The target, a cyclodeaminase/cyclohydrolase domain-containing protein from the Terrabacteria group: MTETSVRQLSTHISNQNHAMAGATIGASAALACSLGQVCVRLNIKHQEDTKEQVTMEEAASRLDAIRQQLLRLADEDGAAIAAFAALRDAGRELSGQEMLCQLPADITHFAIEAADILQQARPRIHQQQDDLEMAIRLLNGAARAAILLLDSNLRIWPEPELLATFEPVLAELLNEMQILDPVERIRT

The starting design, a 67-residue minibinder: MTKAEFYLEIFEREAKMLGEFLKYHLHQIKTSSDASPEYVERVAKRAGNKLRRVERAYEQYKKAAAQ

This is the structural model for those sequences.
Amino acid sequence: MTETSVRQLSTHISNQNHAMAGATIGASAALACSLGQVCVRLNIKHQEDTKEQVTMEEAASRLDAIRQQLLRLADEDGAAIAAFAALRDAGRELSGQEMLCQLPADITHFAIEAADILQQARPRIHQQQDDLEMAIRLLNGAARAAILLLDSNLRIWPEPELLATFEPVLAELLNEMQILDPVERIRT
Amino acid sequence: MTKAEFYLEIFEREAKMLGEFLKYHLHQIKTSSDASPEYVERVAKRAGNKLRRVERAYEQYKKAAAQ
């Protein structure tokens, strides 16, 4: 799925008889990671010493790894919701709700991590500062959308074992999201 | 997939995410000139949250495996 063009992915999502929310959020977060990674990488040459360059190189490398994880999670979520929808449409016993909660939690985790890396990179970004903030805002939006997806699924499937597992996860992720701090750079 | 198999997979996912998180951030603490005490404290708090997720998944696995 995420091995296709953006046009093909967008068309595929729009043609489904079920919402591909997790896949949409994961793919969007991966694109934001791509933008943020470029901002970090292009500024490596502007660092004053080798230690700062290494710090930036490692941040770019970690963002690349997170980007790949988000693409994998988008594919995994798309497959999981399709399988769930097939059971529902066939009138069969439903399953897979647990993974449909875990996947949004994982996407939230990586979106927050990527945004945090970009926020910590701010002092080293001498060019592309606005593009960096655009990436951070997109990742903030992705994290908030993924948390909403988790929360929504727990309201749809309020089963005791599912709630016991994921209500604490939801609370922990909401707490971690407090580190997100996009900078307003639009003129007022 | 049985409940026990699901929670074992979740335990493995959470442990991997914690490991990757620590690998990156501990290396940053060691090598970065900007690794402030506030950053270290924030890493420690987030690691604690991720460890609780790992432990919770393992406890759910044990509970499911006993059935």

The site was a helical, largely acidic surface. The binder's first helix ran from target Glu98 and Met99 past Asp106 and Phe110 to Glu58, while its second returned along target Asp116, Glu176 and Glu172. All structures and outcomes here were computed, so each verdict reflects a predicted interface rather than a measured affinity. Each trial made substitutions in the parent, the best binder up to that point.

## Trial 1: p.Arg13Lys

The binder was altered by p.Arg13Lys, and its predicted grip stayed about the same. On the first helix, arginine had formed salt bridges with target Glu76 and Asp106, while lying near the like-charged target Arg72. Lysine kept only the Asp106 bridge but escaped that repulsion, perhaps an even trade. The parent was retained.

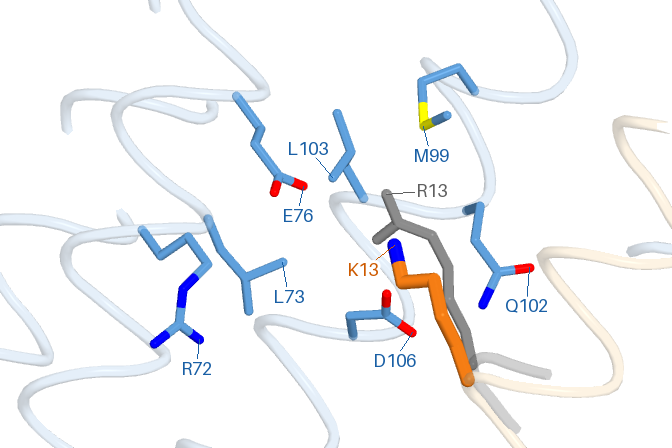
The p.Arg13Lys site, with the old side chain gray, the new one orange, and target residues including Arg72, Glu76 and Asp106 blue. Only one of the repeated predictions is pictured each time, with dashes for its possible hydrogen bonds; some don't hold up in repeat predictions, and the text doesn't count them.

## Trial 2: p.His27Arg

Applied to the parent, p.His27Arg was predicted to be neutral for binding. Late in the first helix, a hydrogen bond to target Glu58 became a salt bridge with added packing. Either polar partner apparently suited that carboxylate, and histidine stayed.

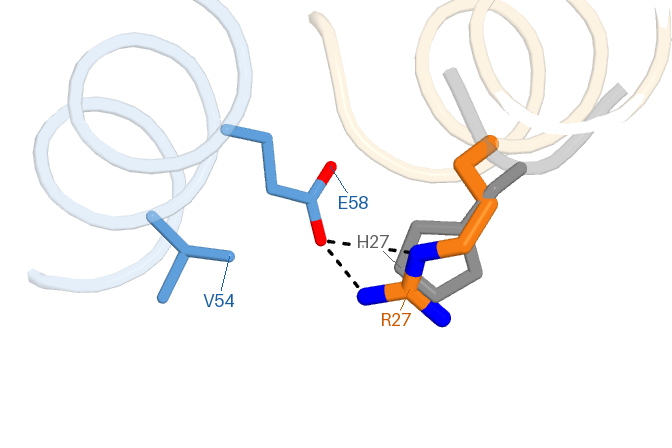
The p.His27Arg substitution beside target Val54 and Glu58.

## Trial 3: p.Arg13Trp

The computed verdict on p.Arg13Trp was a large loss. The variant could not be placed reliably, so its contacts were unknown. A bulky, uncharged indole was plausibly a poor replacement for a cation between target Glu76 and Asp106.

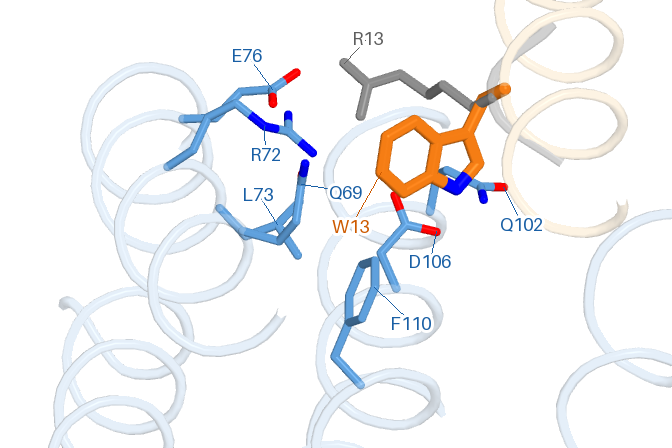
The p.Arg13Trp variant laid onto the parent's pose, near target Arg72, Glu76 and Asp106.

## Trial 4: p.Glu20Phe and p.Arg56Met

Against the parent, p.Glu20Phe with p.Arg56Met was modelled as far weaker. On the first helix, Phe20 settled against target Arg62, Ala65, Ile66 and Phe110, where glutamate had made little contact. On the second, Met56 gave up arginine's salt bridge to target Glu172 and its packing against Pro168. That loss may have outweighed the new packing, but neither substitution was tested alone.

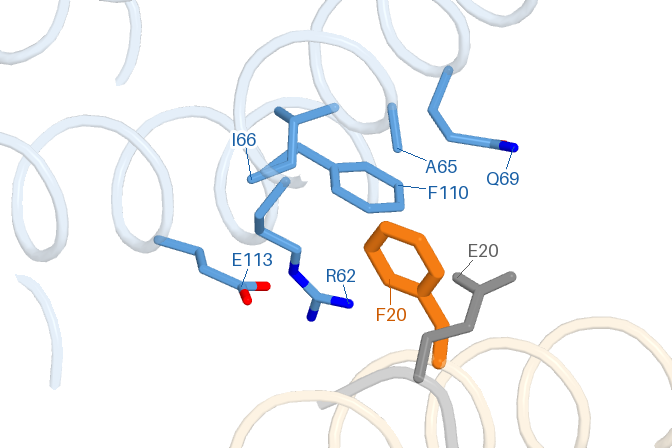
The p.Glu20Phe substitution among target Arg62, Ala65, Ile66 and Phe110.

## Trial 5: p.Gln28Asp

Compared with the parent, the binder carrying p.Gln28Asp lost predicted affinity. Glutamine had only grazed target Thr55 and Glu58, and aspartate grazed Thr55 alone. The pose shifted, however, and binder Arg13 lost its bridge to target Glu76. An extra negative charge near target Glu58 may have prompted the movement.

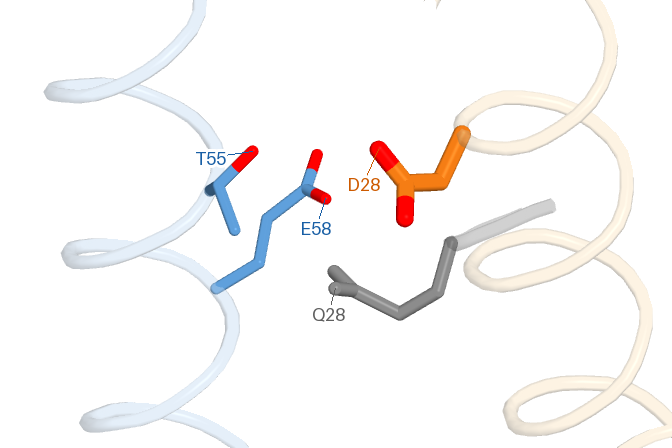
The p.Gln28Asp site with target Thr55 and Glu58.

## Trial 6: p.Tyr39Gln

The p.Tyr39Gln variant was predicted to bind about as well as the parent. This second-helix position lost most of its contact with target Gln120, and the binder's loop let go of target Glu52 and Arg124. Those contacts seemed to contribute little, though tyrosine was retained.

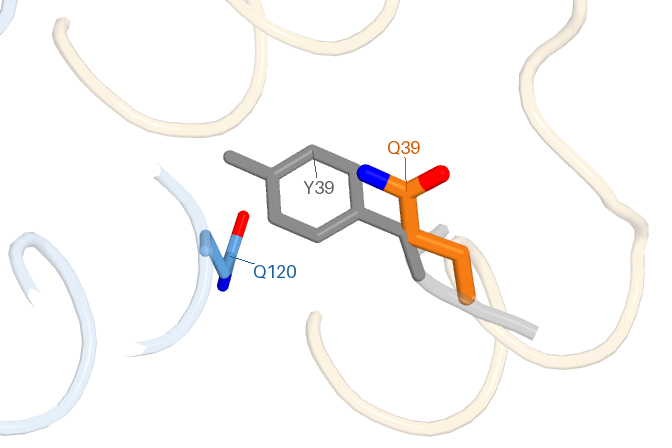
The p.Tyr39Gln substitution next to target Gln120.

## Trial 7: p.Tyr24Phe

Introducing p.Tyr24Phe left the modelled grip essentially unchanged. The ring still lay against target Ala59, Arg62 and Ile117, and now also Glu58, suggesting that the hydroxyl was dispensable. The parent stood.

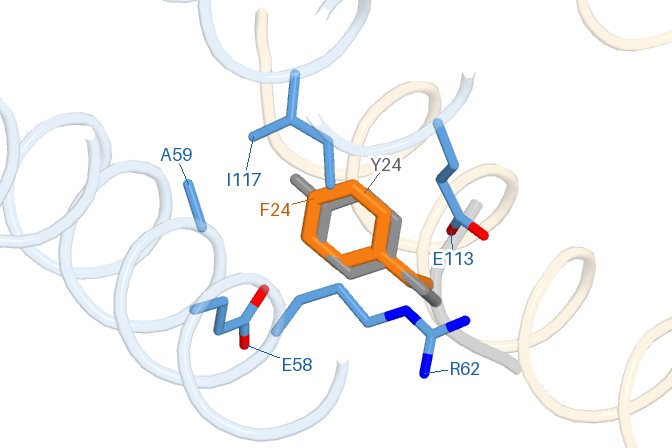
The p.Tyr24Phe site with target Glu58, Ala59, Arg62 and Ile117.

## Trial 8: p.Glu14Asn

In this binder, p.Glu14Asn was predicted to benefit binding. The first-helix glutamate had hydrogen-bonded to target Gln102, but held a negative charge close to target Asp106. Asparagine only brushed Gln102, so relief of repulsion was the likelier explanation. This variant became the parent.

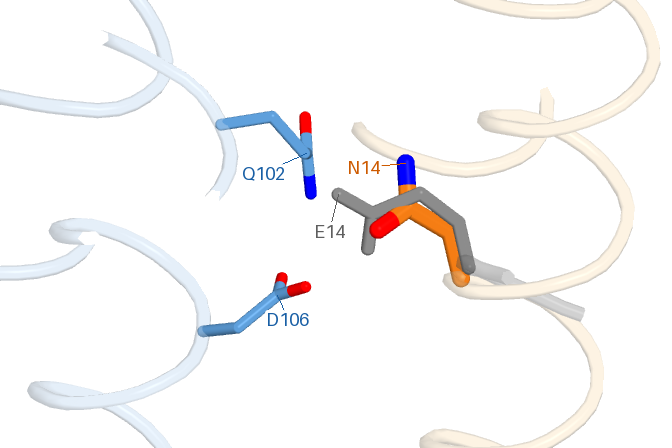
The p.Glu14Asn substitution beside target Gln102 and Asp106.

## Trial 9: p.Met17Arg

The prediction for p.Met17Arg was no appreciable change. Midway along the first helix, arginine preserved methionine's packing against target Asp106, His109 and Phe110 and added a salt bridge to Asp106. The cost of desolvating the charge may have cancelled that benefit, and methionine stayed.

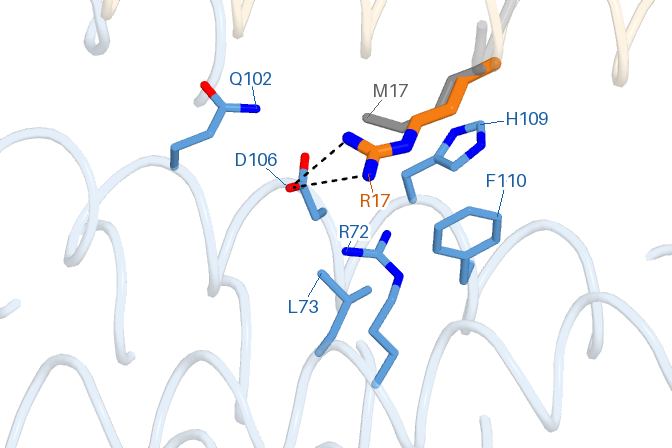
The p.Met17Arg site with target Asp106, His109 and Phe110.

## Trial 10: p.Ile10Asn

Relative to the parent, p.Ile10Asn gave weaker computed binding. Asparagine still lay against target Gln102 and even hydrogen-bonded to it, so the contacts alone did not explain the drop. With target Met99 and Phe166 nearby, this position probably preferred a hydrophobic side chain.

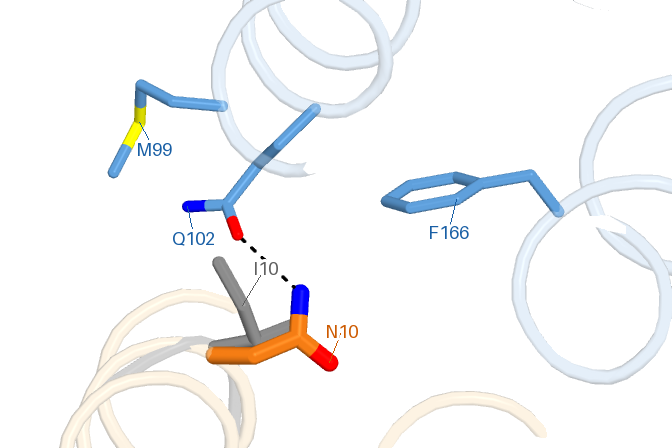
The p.Ile10Asn substitution among target Met99, Gln102 and Phe166.

## Trial 11: p.Met17Arg and p.Arg46Met

The binder carrying p.Met17Arg and p.Arg46Met showed about the parent's predicted affinity. Binder Arg17 again paired with target Asp106, while binder Arg13 lost that pairing. On the second helix, Met46 exchanged salt bridges to target Glu113 and Asp116 for packing against Glu176. Since p.Met17Arg alone had been neutral, those two bridges appeared replaceable. Neither substitution was kept.

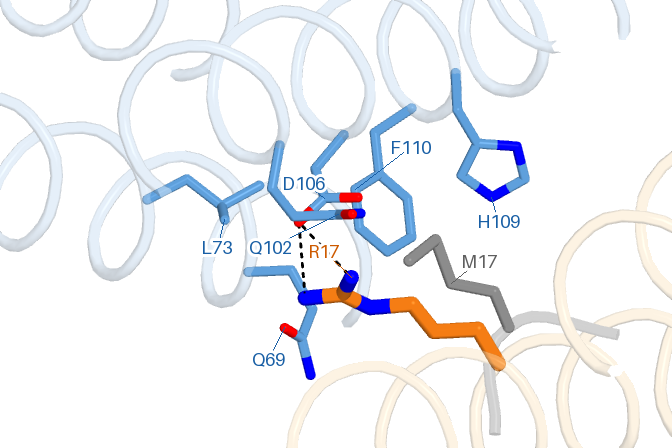
The p.Met17Arg substitution in the double variant, near target Asp106, His109 and Phe110.

## Trial 12: p.Phe6Ile

The p.Phe6Ile variant, set against the parent, was a stronger predicted binder. Early in the first helix, isoleucine kept phenylalanine's contact with target Glu98 but not Met99. Binder Ile10 now reached Met99, while binder Lys3 and Tyr7 engaged Glu98. The smaller side chain may have let its neighbours settle in, and it was carried forward alongside Asn14.

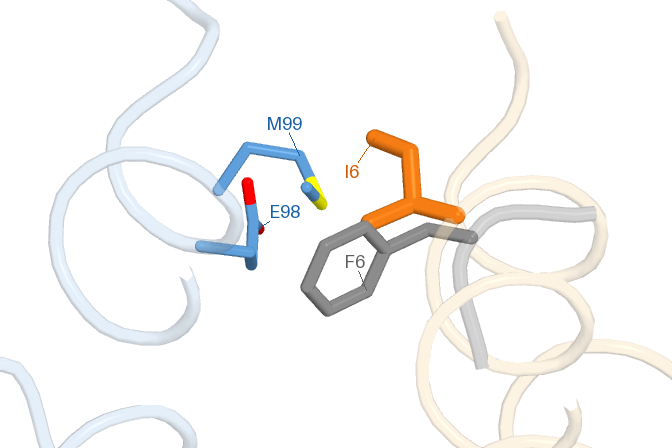
The p.Phe6Ile site with target Glu98 and Met99.

## Trial 13: p.Tyr7Lys

Altering the parent by p.Tyr7Lys loosened its predicted grip. Tyrosine had rested against target Glu98, Glu161 and Thr165, with a hydrogen bond to Glu161. Lysine bridged both glutamates but packed only against Glu98. Even among acidic residues, ion pairs apparently could not replace the ring's broad surface.

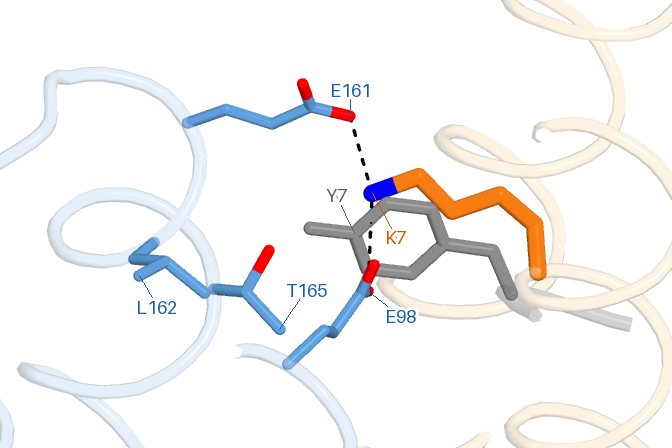
The p.Tyr7Lys substitution among target Glu98, Glu161 and Thr165.

## Trial 14: p.Ile10Leu

The substitution p.Ile10Leu was computed to be neutral for binding. Leucine maintained contact with target Met99 and Gln102 and also reached Phe166. Taken with the asparagine result, this suggested that hydrophobicity mattered more than branching. Isoleucine remained.

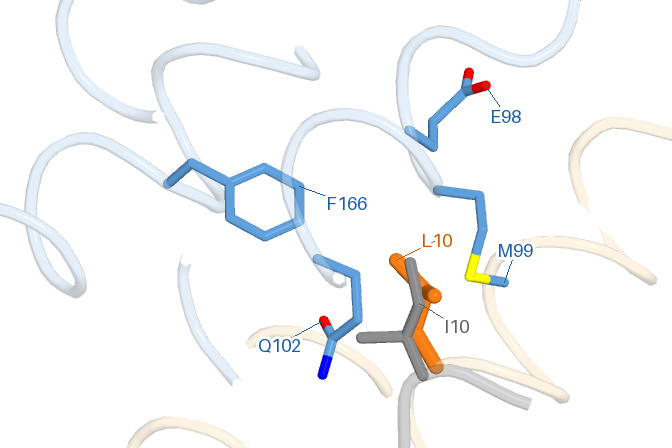
The p.Ile10Leu site with target Met99, Gln102 and Phe166.

## Trial 15: p.Arg13Val

For p.Arg13Val, the prediction was a large loss of binding. Arginine had bridged target Glu76 and Asp106 and leaned on Met99, whereas valine scarcely reached Gln102 and Asp106. With lysine tolerated and tryptophan not, the position seemed to need both length and positive charge.

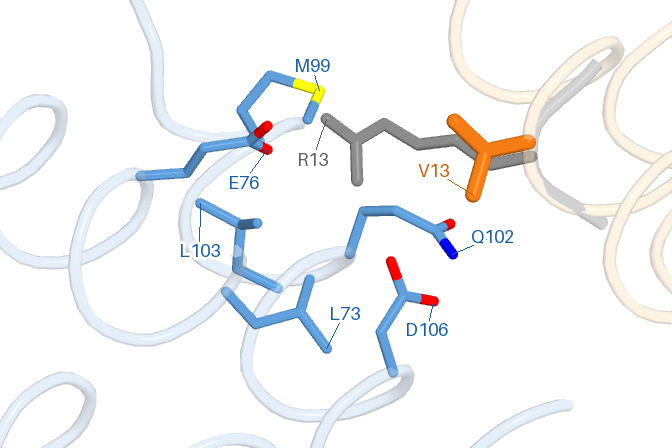
The p.Arg13Val substitution near target Glu76, Met99, Gln102 and Asp106.

## Trial 16: p.Glu20Asp

Against the parent, p.Glu20Asp was modelled as roughly equivalent. The shorter acid lost the salt bridge that glutamate made to target Arg62 in this parent. That pair may have been worth little, or small gains elsewhere may have compensated. Glutamate stayed.

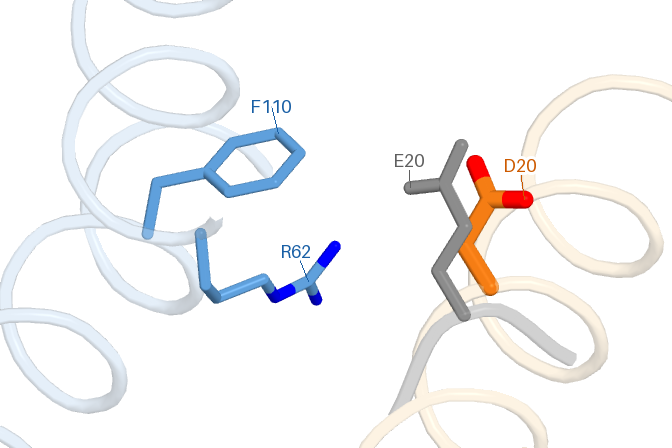
The p.Glu20Asp site with target Arg62 and Phe110.

## Trial 17: p.Asn49Arg and p.Arg56Tyr

The binder carrying p.Asn49Arg and p.Arg56Tyr had lower predicted affinity than the parent. On the second helix, Arg49 stayed against target Glu172 but lost asparagine's hydrogen bond to Glu176. Binder Tyr56 lay on target Thr165, giving up Pro168 and the Glu172 salt bridge. Both variants lacking binder Arg56 had thus fared worse, which implicated it without isolating its effect.

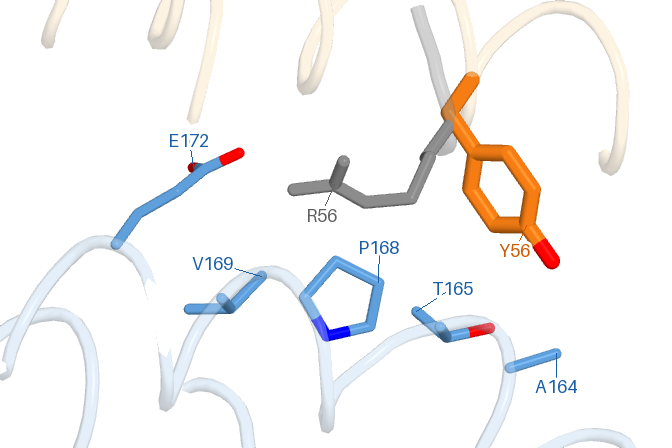
The p.Arg56Tyr substitution near target Thr165, Pro168 and Glu172.

## Trial 18: p.Ser36Thr and p.Lys50Met

The variant with p.Ser36Thr and p.Lys50Met was predicted to bind more strongly than the parent. Binder loop position 36 made no persistent target contact before or after. On the second helix, Met50 kept lysine's packing against target His109 but lost its bridge to Glu176, and binder Phe21 now also met His109. A less charged setting may have suited that histidine, though neither substitution could be credited alone. Both were kept.

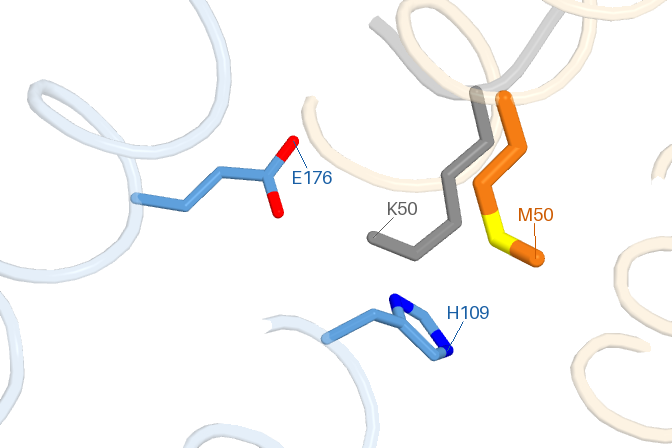
The p.Lys50Met site with target His109 and Glu176.

## The resulting design

The best design combined p.Phe6Ile, p.Glu14Asn, p.Ser36Thr and p.Lys50Met. Its interface was modelled with confidence, and its predicted binding was far better than that of the start.

Its sequence: MTKAEIYLEIFERNAKMLGEFLKYHLHQIKTSSDATPEYVERVAKRAGNMLRRVERAYEQYKKAAAQ

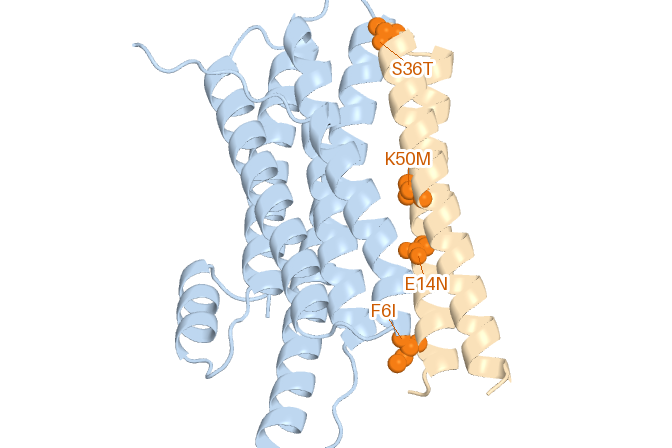
The whole final complex, with the target pale blue, the binder pale orange, and side chains that differ from the start as orange spheres.

Along the binder's first helix, the predictions favored nonpolar packing: isoleucine over phenylalanine at 6, tyrosine over lysine at 7, and isoleucine or leucine at 10, around target Glu98, Met99 and Gln102. Methionine or arginine served at 17, against target Phe110, as did either aromatic ring at 24, against target Ile117. The clearest preference was for a long cation at 13, facing target Glu76 and Asp106, with a neutral amide beside it at 14. On the second helix, paired substitutions more tentatively favored methionine at 50 against target His109 and arginine at 56 against target Glu172.

The predictions disfavored acids at binder positions 14 and 28, a small polar residue at 10, and uncharged side chains, small or bulky, at 13. Acidic as this target was, adding salt bridges to it did not by itself improve predicted binding.